# A Helical Minibinder for Ribosomal Protein eS24

The target is archaeal eS24, a protein of the small ribosomal subunit. Its site combines strands, loops and helices, presenting both aromatic and charged side chains to a 93-residue minibinder.

Target sequence: MSVEKTEEKKEEKHTEEKKLRYEIVEEKRNEFFDRLEVKFIIHHELQPTPTREEVRKYFEALYNKPEGTVYVVKILSETGKGASHGLVHIYNSKDSADKYEAKHIILRNFPELKEGEQTG

Starting binder: GLLDIVKDFFDKNEKLYKKVEKAVKKKKGDVKKVAEAIESLIDEQEDFFDWVEEEEEEDEEDEEEKEAIKEAKKKLRDEREALKEFFKKALAQ

Predicted starting complex, target first:
Amino acid sequence: MSVEKTEEKKEEKHTEEKKLRYEIVEEKRNEFFDRLEVKFIIHHELQPTPTREEVRKYFEALYNKPEGTVYVVKILSETGKGASHGLVHIYNSKDSADKYEAKHIILRNFPELKEGEQTG
Amino acid sequence: GLLDIVKDFFDKNEKLYKKVEKAVKKKKGDVKKVAEAIESLIDEQEDFFDWVEEEEEEDEEDEEEKEAIKEAKKKLRDEREALKEFFKKALAQ
Repeated sequence: MSVEKTEEKKEEKHTEEKKLRYEIVEEKRNEFFDRLEVKFIIHHELQPTPTREEVRKYFEALYNKPEGTVYVVKILSETGKGASHGLVHIYNSKDSADKYEAKHIILRNFPELKEGEQTG
Repeated sequence: GLLDIVKDFFDKNEKLYKKVEKAVKKKKGDVKKVAEAIESLIDEQEDFFDWVEEEEEEDEEDEEEKEAIKEAKKKLRDEREALKEFFKKALAQ
């Protein structure tokens, strides 16, 4: 009986269309908060910093996670470097994300939720 | 409003605090993982305080609301410090 390890394929489908390259700097499993905490760098020389939505979709595809489980906490550009570094939370489930993720981070990722709140 | 978001953060932070505190009390789990979870709590509180400070500059909230936010921020800081001390005590054993 053989034990098979899942091989991790990083950045394989980054495509040259955007000339963006993601680098995973650190990946920590936080069992208490039911999530992965991933620090990353985006190399986007001569390109604008990607939006939070673009970054979310990248990590959703990379970690094979559905919408609602990935939240970009921050993206900080380095002036004059063509690179940005950031932090993303990847939850085990949507329920865990709803339970643990701070509302201000949710609104950072989905600003339309803030626009949906109307003063009557 | 801002107060609702602050209360949400406090409630969620309290749940996370209790999960970590329970692990420390039972001396369960990897010490490194516990320390990392505490560091995550600290980082999230700092990001939240920065965010609240920015929102307060643009907000014309009444005095009751401002006081409630101030109390919530103080409580979060006190809980953070208590957790740090509790963890230090647990490591000393």

Every structure and every effect on binding described here is computed, not measured. Swapped residues always belong to the binder, and the partners they touch belong to the target.

## The faces of helices 1 and 2

The first mutant is Lys12Glu + Leu16Phe + Glu44Arg. Lys12 hydrogen-bonds to the target's Glu101 backbone, Leu16 rests on Phe33 and Tyr100, and Glu44 forms a salt bridge with Arg35. When these swaps enter the starting design, predicted binding weakens. The binder shifts: Glu12 has no steady partner, Phe16 trades Tyr100 for Phe32, and Arg44 reaches Phe33, Ala102 and the Tyr100 backbone. The charge reversals probably cost useful polar contacts.

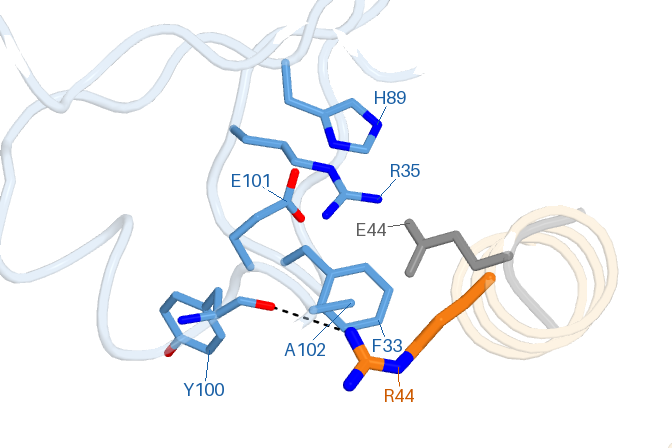
Glu44Arg near the target's Phe33, Arg35 and Tyr100, with the old side chain gray, the new one orange and target residues blue. The close-ups each come from a single predicted structure, whose polar contacts are dashed; the text counts only contacts that most of the models share.

Ile5Pro + Leu16Glu + Glu44Leu revisits two of those positions and replaces Ile5, which lies against the target's Lys103 and His104. If this set is engineered in, the target is expected to find a far looser partner. No reliable complex emerges. Proline may disturb helix 1, and glutamate is ill suited to an aromatic pocket.

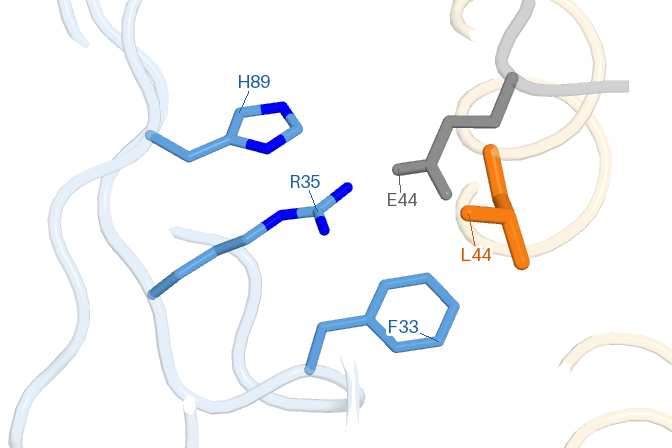
Glu44Leu beside the target's Phe33, Arg35 and His89.

Ser40Gly removes a hydroxyl that hydrogen-bonds to the target's Glu37. This single swap produces far looser predicted binding, with no dependable placement of the binder. The hydrogen bond may matter, as may glycine's tendency to destabilize a helix.

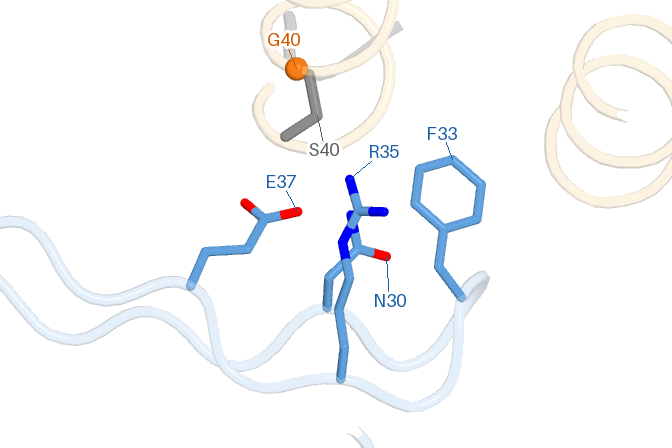
Ser40Gly near the target's Asn30, Arg35 and Glu37.

Lys12Ala + Ala23Leu + Glu39Gln alters residues that respectively bond to the target's Glu101 backbone, touch Phe32 and graze Lys28. When you put them into the binder, computed affinity falls steeply. The binding arrangement becomes uncertain, so a lost lysine bond or crowding by leucine are only guesses.

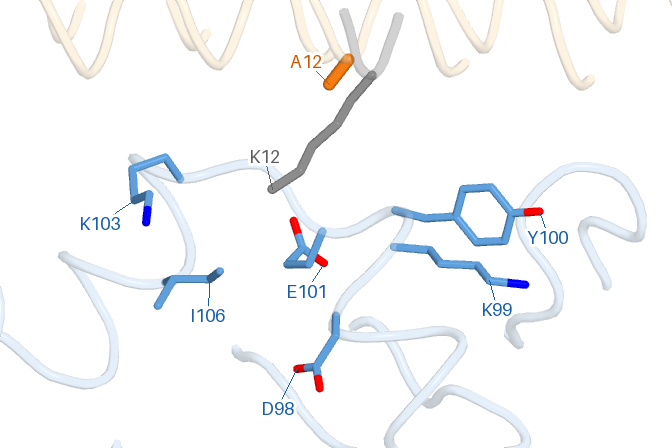
Lys12Ala beside the target's Lys99, Tyr100 and Glu101.

In Glu36Arg + Ala37Lys + Asp47Asn, the binder's Glu36 starts against Lys28 and Ala37 against Phe32, while Asp47 engages His104 and Arg108. The modelled grip of this mutant loosens greatly, leaving no trustworthy structure. Every swap makes the binder more positive, which may be unwelcome near the target's lysines and arginines.

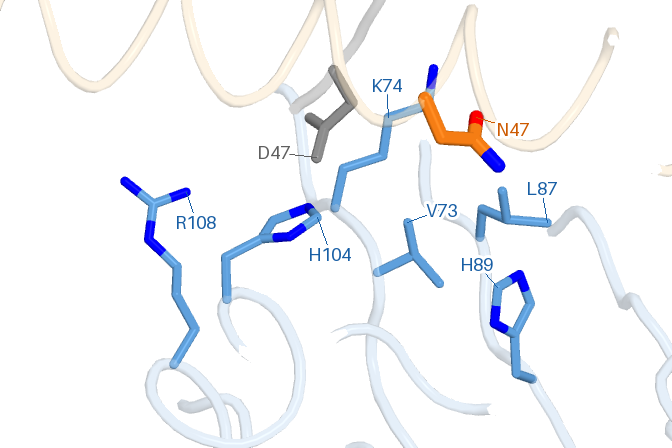
Asp47Asn near the target's Lys74, His104 and Arg108.

Asp8Glu + Glu39Tyr + Leu41Tyr enlarges Asp8, bonded to the target's Lys103 backbone, Glu39, at the edge of Lys28, and Leu41, seated on Phe33. With these swaps, the predicted hold loosens sharply. The contacts cannot be reliably modelled, but a tyrosine may be too bulky for leucine's place.

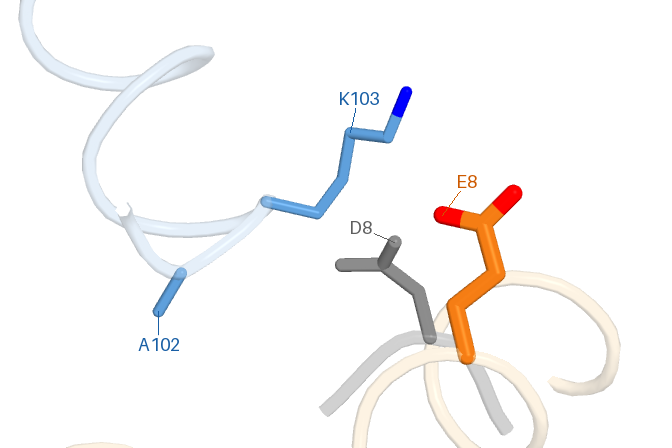
Asp8Glu beside the target's Ala102 and Lys103.

## The edges of the site

Lys33Ser + Glu36Ile + Trp51Tyr spans helix 2, where Lys33 brushes the target's Arg29 and Phe32, Glu36 meets Lys28, and Trp51 covers His104. When the three are introduced, predicted binding improves, and this becomes the best design so far. Ser33 remains peripheral, Ile36 touches both Lys28 and Asn30, and Tyr51 still covers His104. The binder's Asp47 now pairs with Lys74. Broader packing may help, though no swap is isolated.

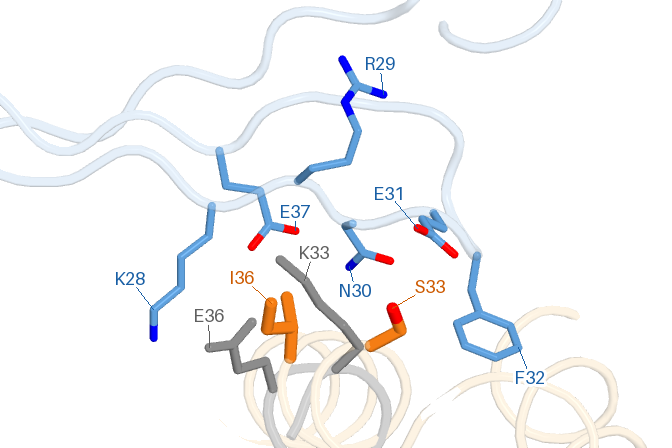
Glu36Ile and Lys33Ser near the target's Lys28, Asn30 and Phe32.

Built on that design, Asp8Val + Leu16Phe + Ser40Asn changes the contacts with the target's Lys103 backbone, its Phe33 and Tyr100 rings, and Glu37. If these swaps are made, the target should, by prediction, find a much looser partner. No convincing complex forms. Together with the glycine result, this suggests that position 40 needs a small hydroxyl, although the other swaps could be responsible.

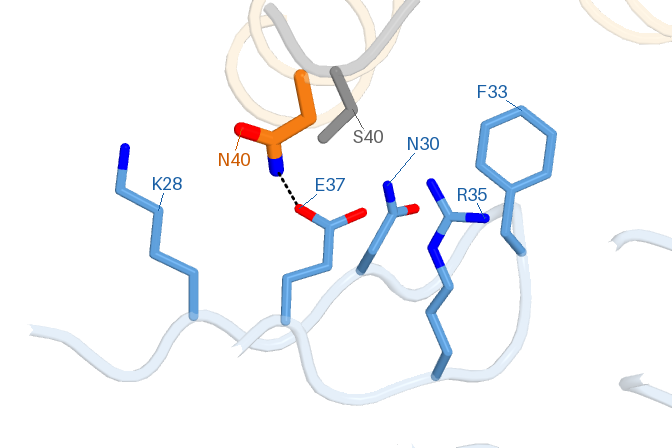
Ser40Asn near the target's Asn30, Arg35 and Glu37.

Asp4Val + Ile36Thr + Glu39Gln affects a glancing contact with the target's Lys103, the packing against Lys28 and Asn30, and a salt bridge that Glu39 now makes with Lys28. Compared with the best design so far, it produces roughly equivalent predicted binding and is not retained. Val4 stays marginal, Thr36 keeps isoleucine's partners, and Gln39 lets go. That salt bridge seems dispensable.

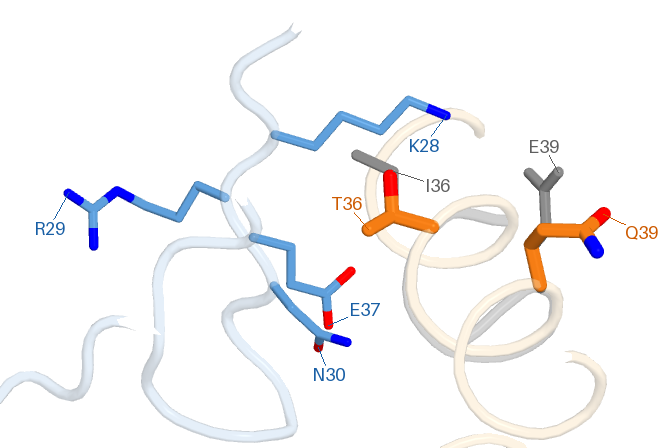
Ile36Thr and Glu39Gln beside the target's Lys28 and Asn30.

Ile5Asn + Ser33Glu + Asp47Glu replaces residues that lean on the target's Lys103 and His104, skim Glu31 and Phe32, and pair with Lys74. When you put these in, expected affinity holds, and the best design so far stands. Asn5 loses most of its packing and Glu33 approaches the like-charged Glu31, while Glu47 reaches His104 and Arg108. Gains and losses may cancel.

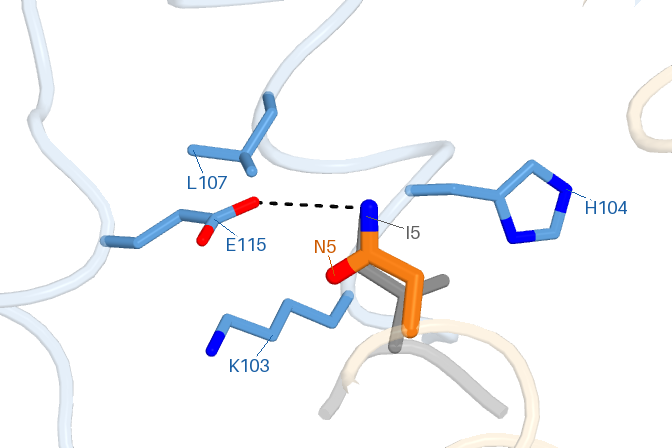
Ile5Asn near the target's Lys103, His104 and Leu107.

## Around binder positions 49 and 9

Phe49Met changes a helix 2 residue with no steady target partner. The computed grip neither tightens nor loosens appreciably, and Phe49 stays. Methionine also makes no lasting contact, which probably explains the indifference.

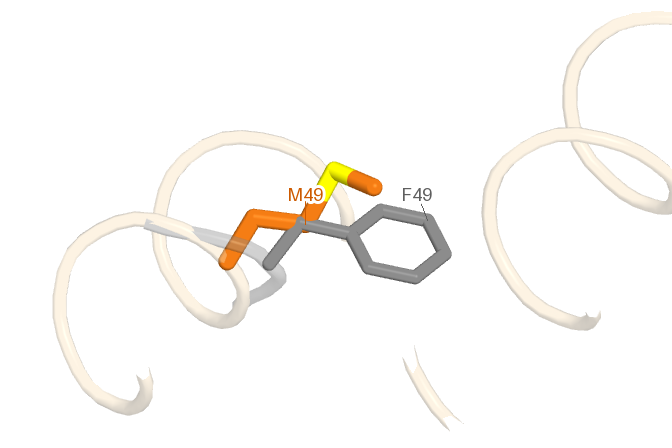
Phe49Met, with no target residue close enough to be drawn.

Phe9Trp enlarges a helix 1 ring that now only grazes the target's Ala102 and His104. With this swap, the predicted hold tightens, giving a new best design so far. Trp9 settles against Ala102, and the binder's Lys12 gains a bond to the Asp98 backbone. The larger ring plausibly fills space that phenylalanine leaves open.

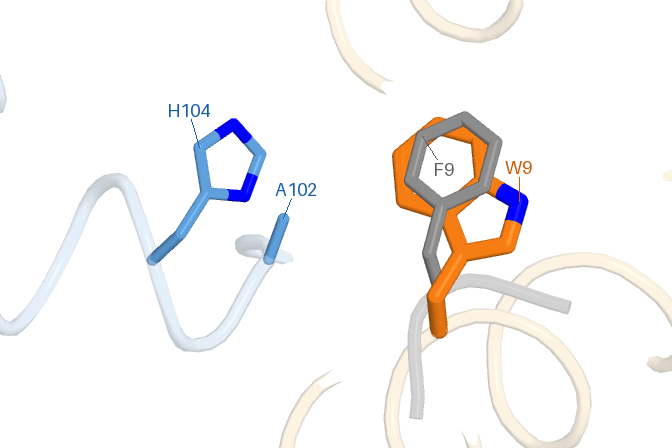
Phe9Trp beside the target's Ala102 and His104.

## The target's aromatic patch and its flanks

Trp9Gln + Leu16Gln + Tyr51Phe alters the residues covering the target's Ala102, Phe33 and Tyr100, and His104. When they are introduced into the best design so far, modelled binding weakens. Gln9 scarcely reaches Ala102, Gln16 keeps its neighbors and bonds to the Tyr100 backbone, and Phe51 stays on His104. The added bond apparently cannot repay the lost nonpolar surface.

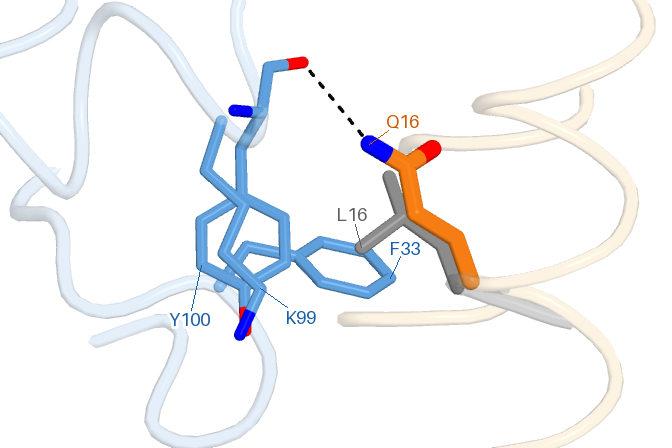
Leu16Gln near the target's Phe33, Lys99 and Tyr100.

Leu16Tyr + Lys19Tyr + Glu39Lys again replaces Leu16, along with Lys19, which bonds to the target's Tyr100 and Phe32 backbone, and Glu39, paired with Lys28. If these are engineered in, the target is predicted to find a far looser partner. Tyr16 touches Phe32, Phe33 and Tyr100, but Tyr19 loses lysine's hydrogen bonds and Lys39 has no steady partner. Extra rings seem a poor substitute for those polar contacts.

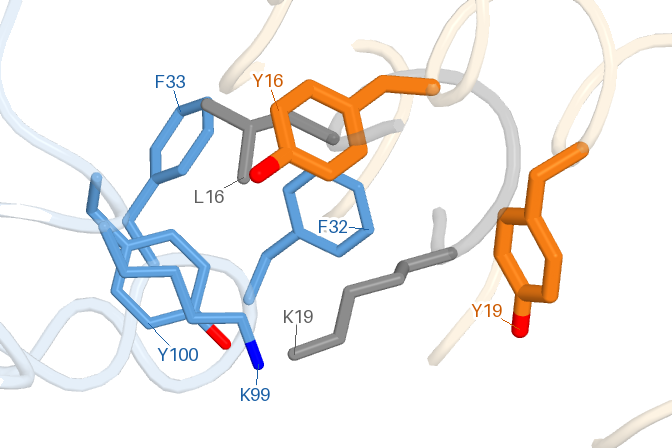
Leu16Tyr and Lys19Tyr among the target's Phe32, Phe33 and Tyr100.

In Asn13Met + Asp47Val + Ala68Leu, only Asp47 starts with a steady partner, the target's Lys74. The combination produces tighter predicted binding and becomes the best design so far. Val47 nestles against Val73, while Met13 and Leu68 make no lasting target contact. Elsewhere, the binder's Ser40 bonds to Arg35 and its Glu54 pairs with Arg108. Nonpolar packing may suit position 47, but the other swaps could contribute indirectly.

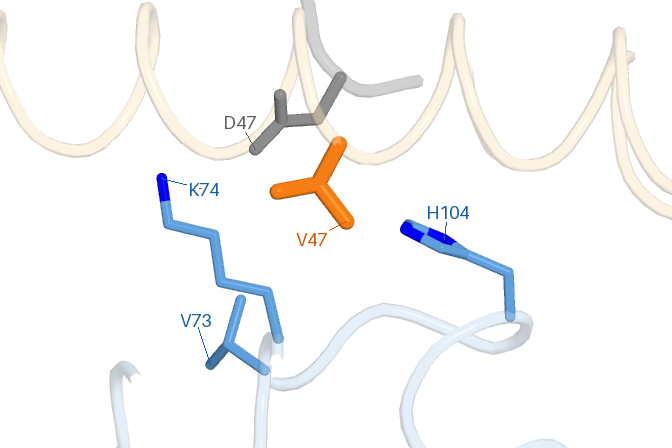
Asp47Val near the target's Val73, Lys74 and His104.

Lys19Arg preserves the charge of a residue now lying against the target's Phe32 and Tyr100. When you put it into the binder, computed affinity falls steeply. Arg19 hydrogen-bonds to both, yet the binder's Val20 leaves Phe33 and its Ser40 trades Arg35 for Asn30. The bulkier tip may unsettle the fit, though the contacts hardly explain so large a loss.

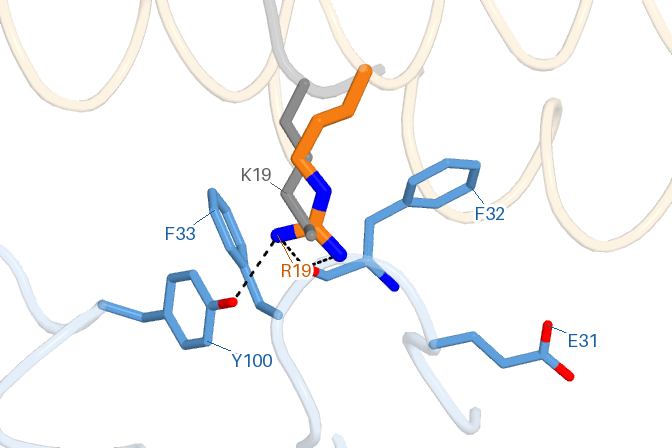
Lys19Arg beside the target's Phe32, Phe33 and Tyr100.

Leu16Tyr + Ala37Phe + Glu55Ala changes Leu16 on the target's Phe33 and Tyr100, Ala37 on Phe32, and Glu55, now salt-bridged to Arg108. The predicted grip loosens greatly. Tyr16 bonds to the Tyr100 backbone and Phe37 touches Phe32 and Phe33, but Ala55 loses the bridge, and the binder's Lys19 and Val20 slip off Tyr100 and Phe33. The added rings probably crowd this patch.

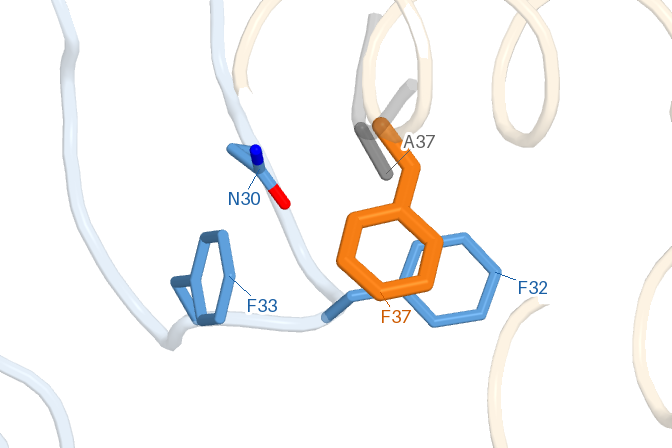
Ala37Phe near the target's Asn30, Phe32 and Phe33.

## What the target asks of a binder

The best design overall carries Phe9Trp + Asn13Met + Lys33Ser + Glu36Ile + Asp47Val + Trp51Tyr + Ala68Leu. It is predicted to bind far better than the start, with a confidently modelled interface.

Final binder: GLLDIVKDWFDKMEKLYKKVEKAVKKKKGDVKSVAIAIESLIDEQEVFFDYVEEEEEEDEEDEEEKELIKEAKKKLRDEREALKEFFKKALAQ

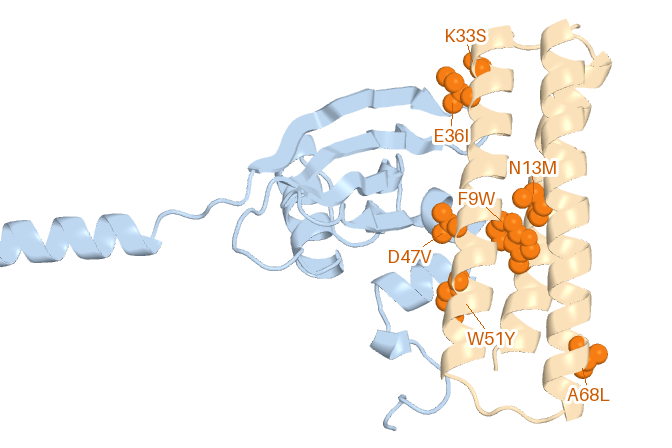
The final complex, with the target pale blue, the binder pale orange and side chains that differ from the start as orange spheres.

The predictions favor surrounding the target's Phe32, Phe33 and Tyr100 with modest nonpolar side chains: the binder's Leu16, Val20, Ala23, Ala37 and Leu41. Rings fare better toward Ala102 and His104, where Trp9, Phe48 and Tyr51 sit. Single swaps support tryptophan at 9, lysine at 19 and serine at 40, whose hydroxyl serves the target's Arg35 and Glu37.

Less directly, the predictions favor Lys12 for backbone hydrogen bonds, a branched residue at 36, valine at 47 against the target's Val73, and glutamates at 54 and 55 facing Arg108. They discourage glycine at 40, arginine at 19 and, on evidence from combined swaps only, replacing Leu16, enlarging residues around the aromatic patch or adding positive charge along the binding face of helix 2.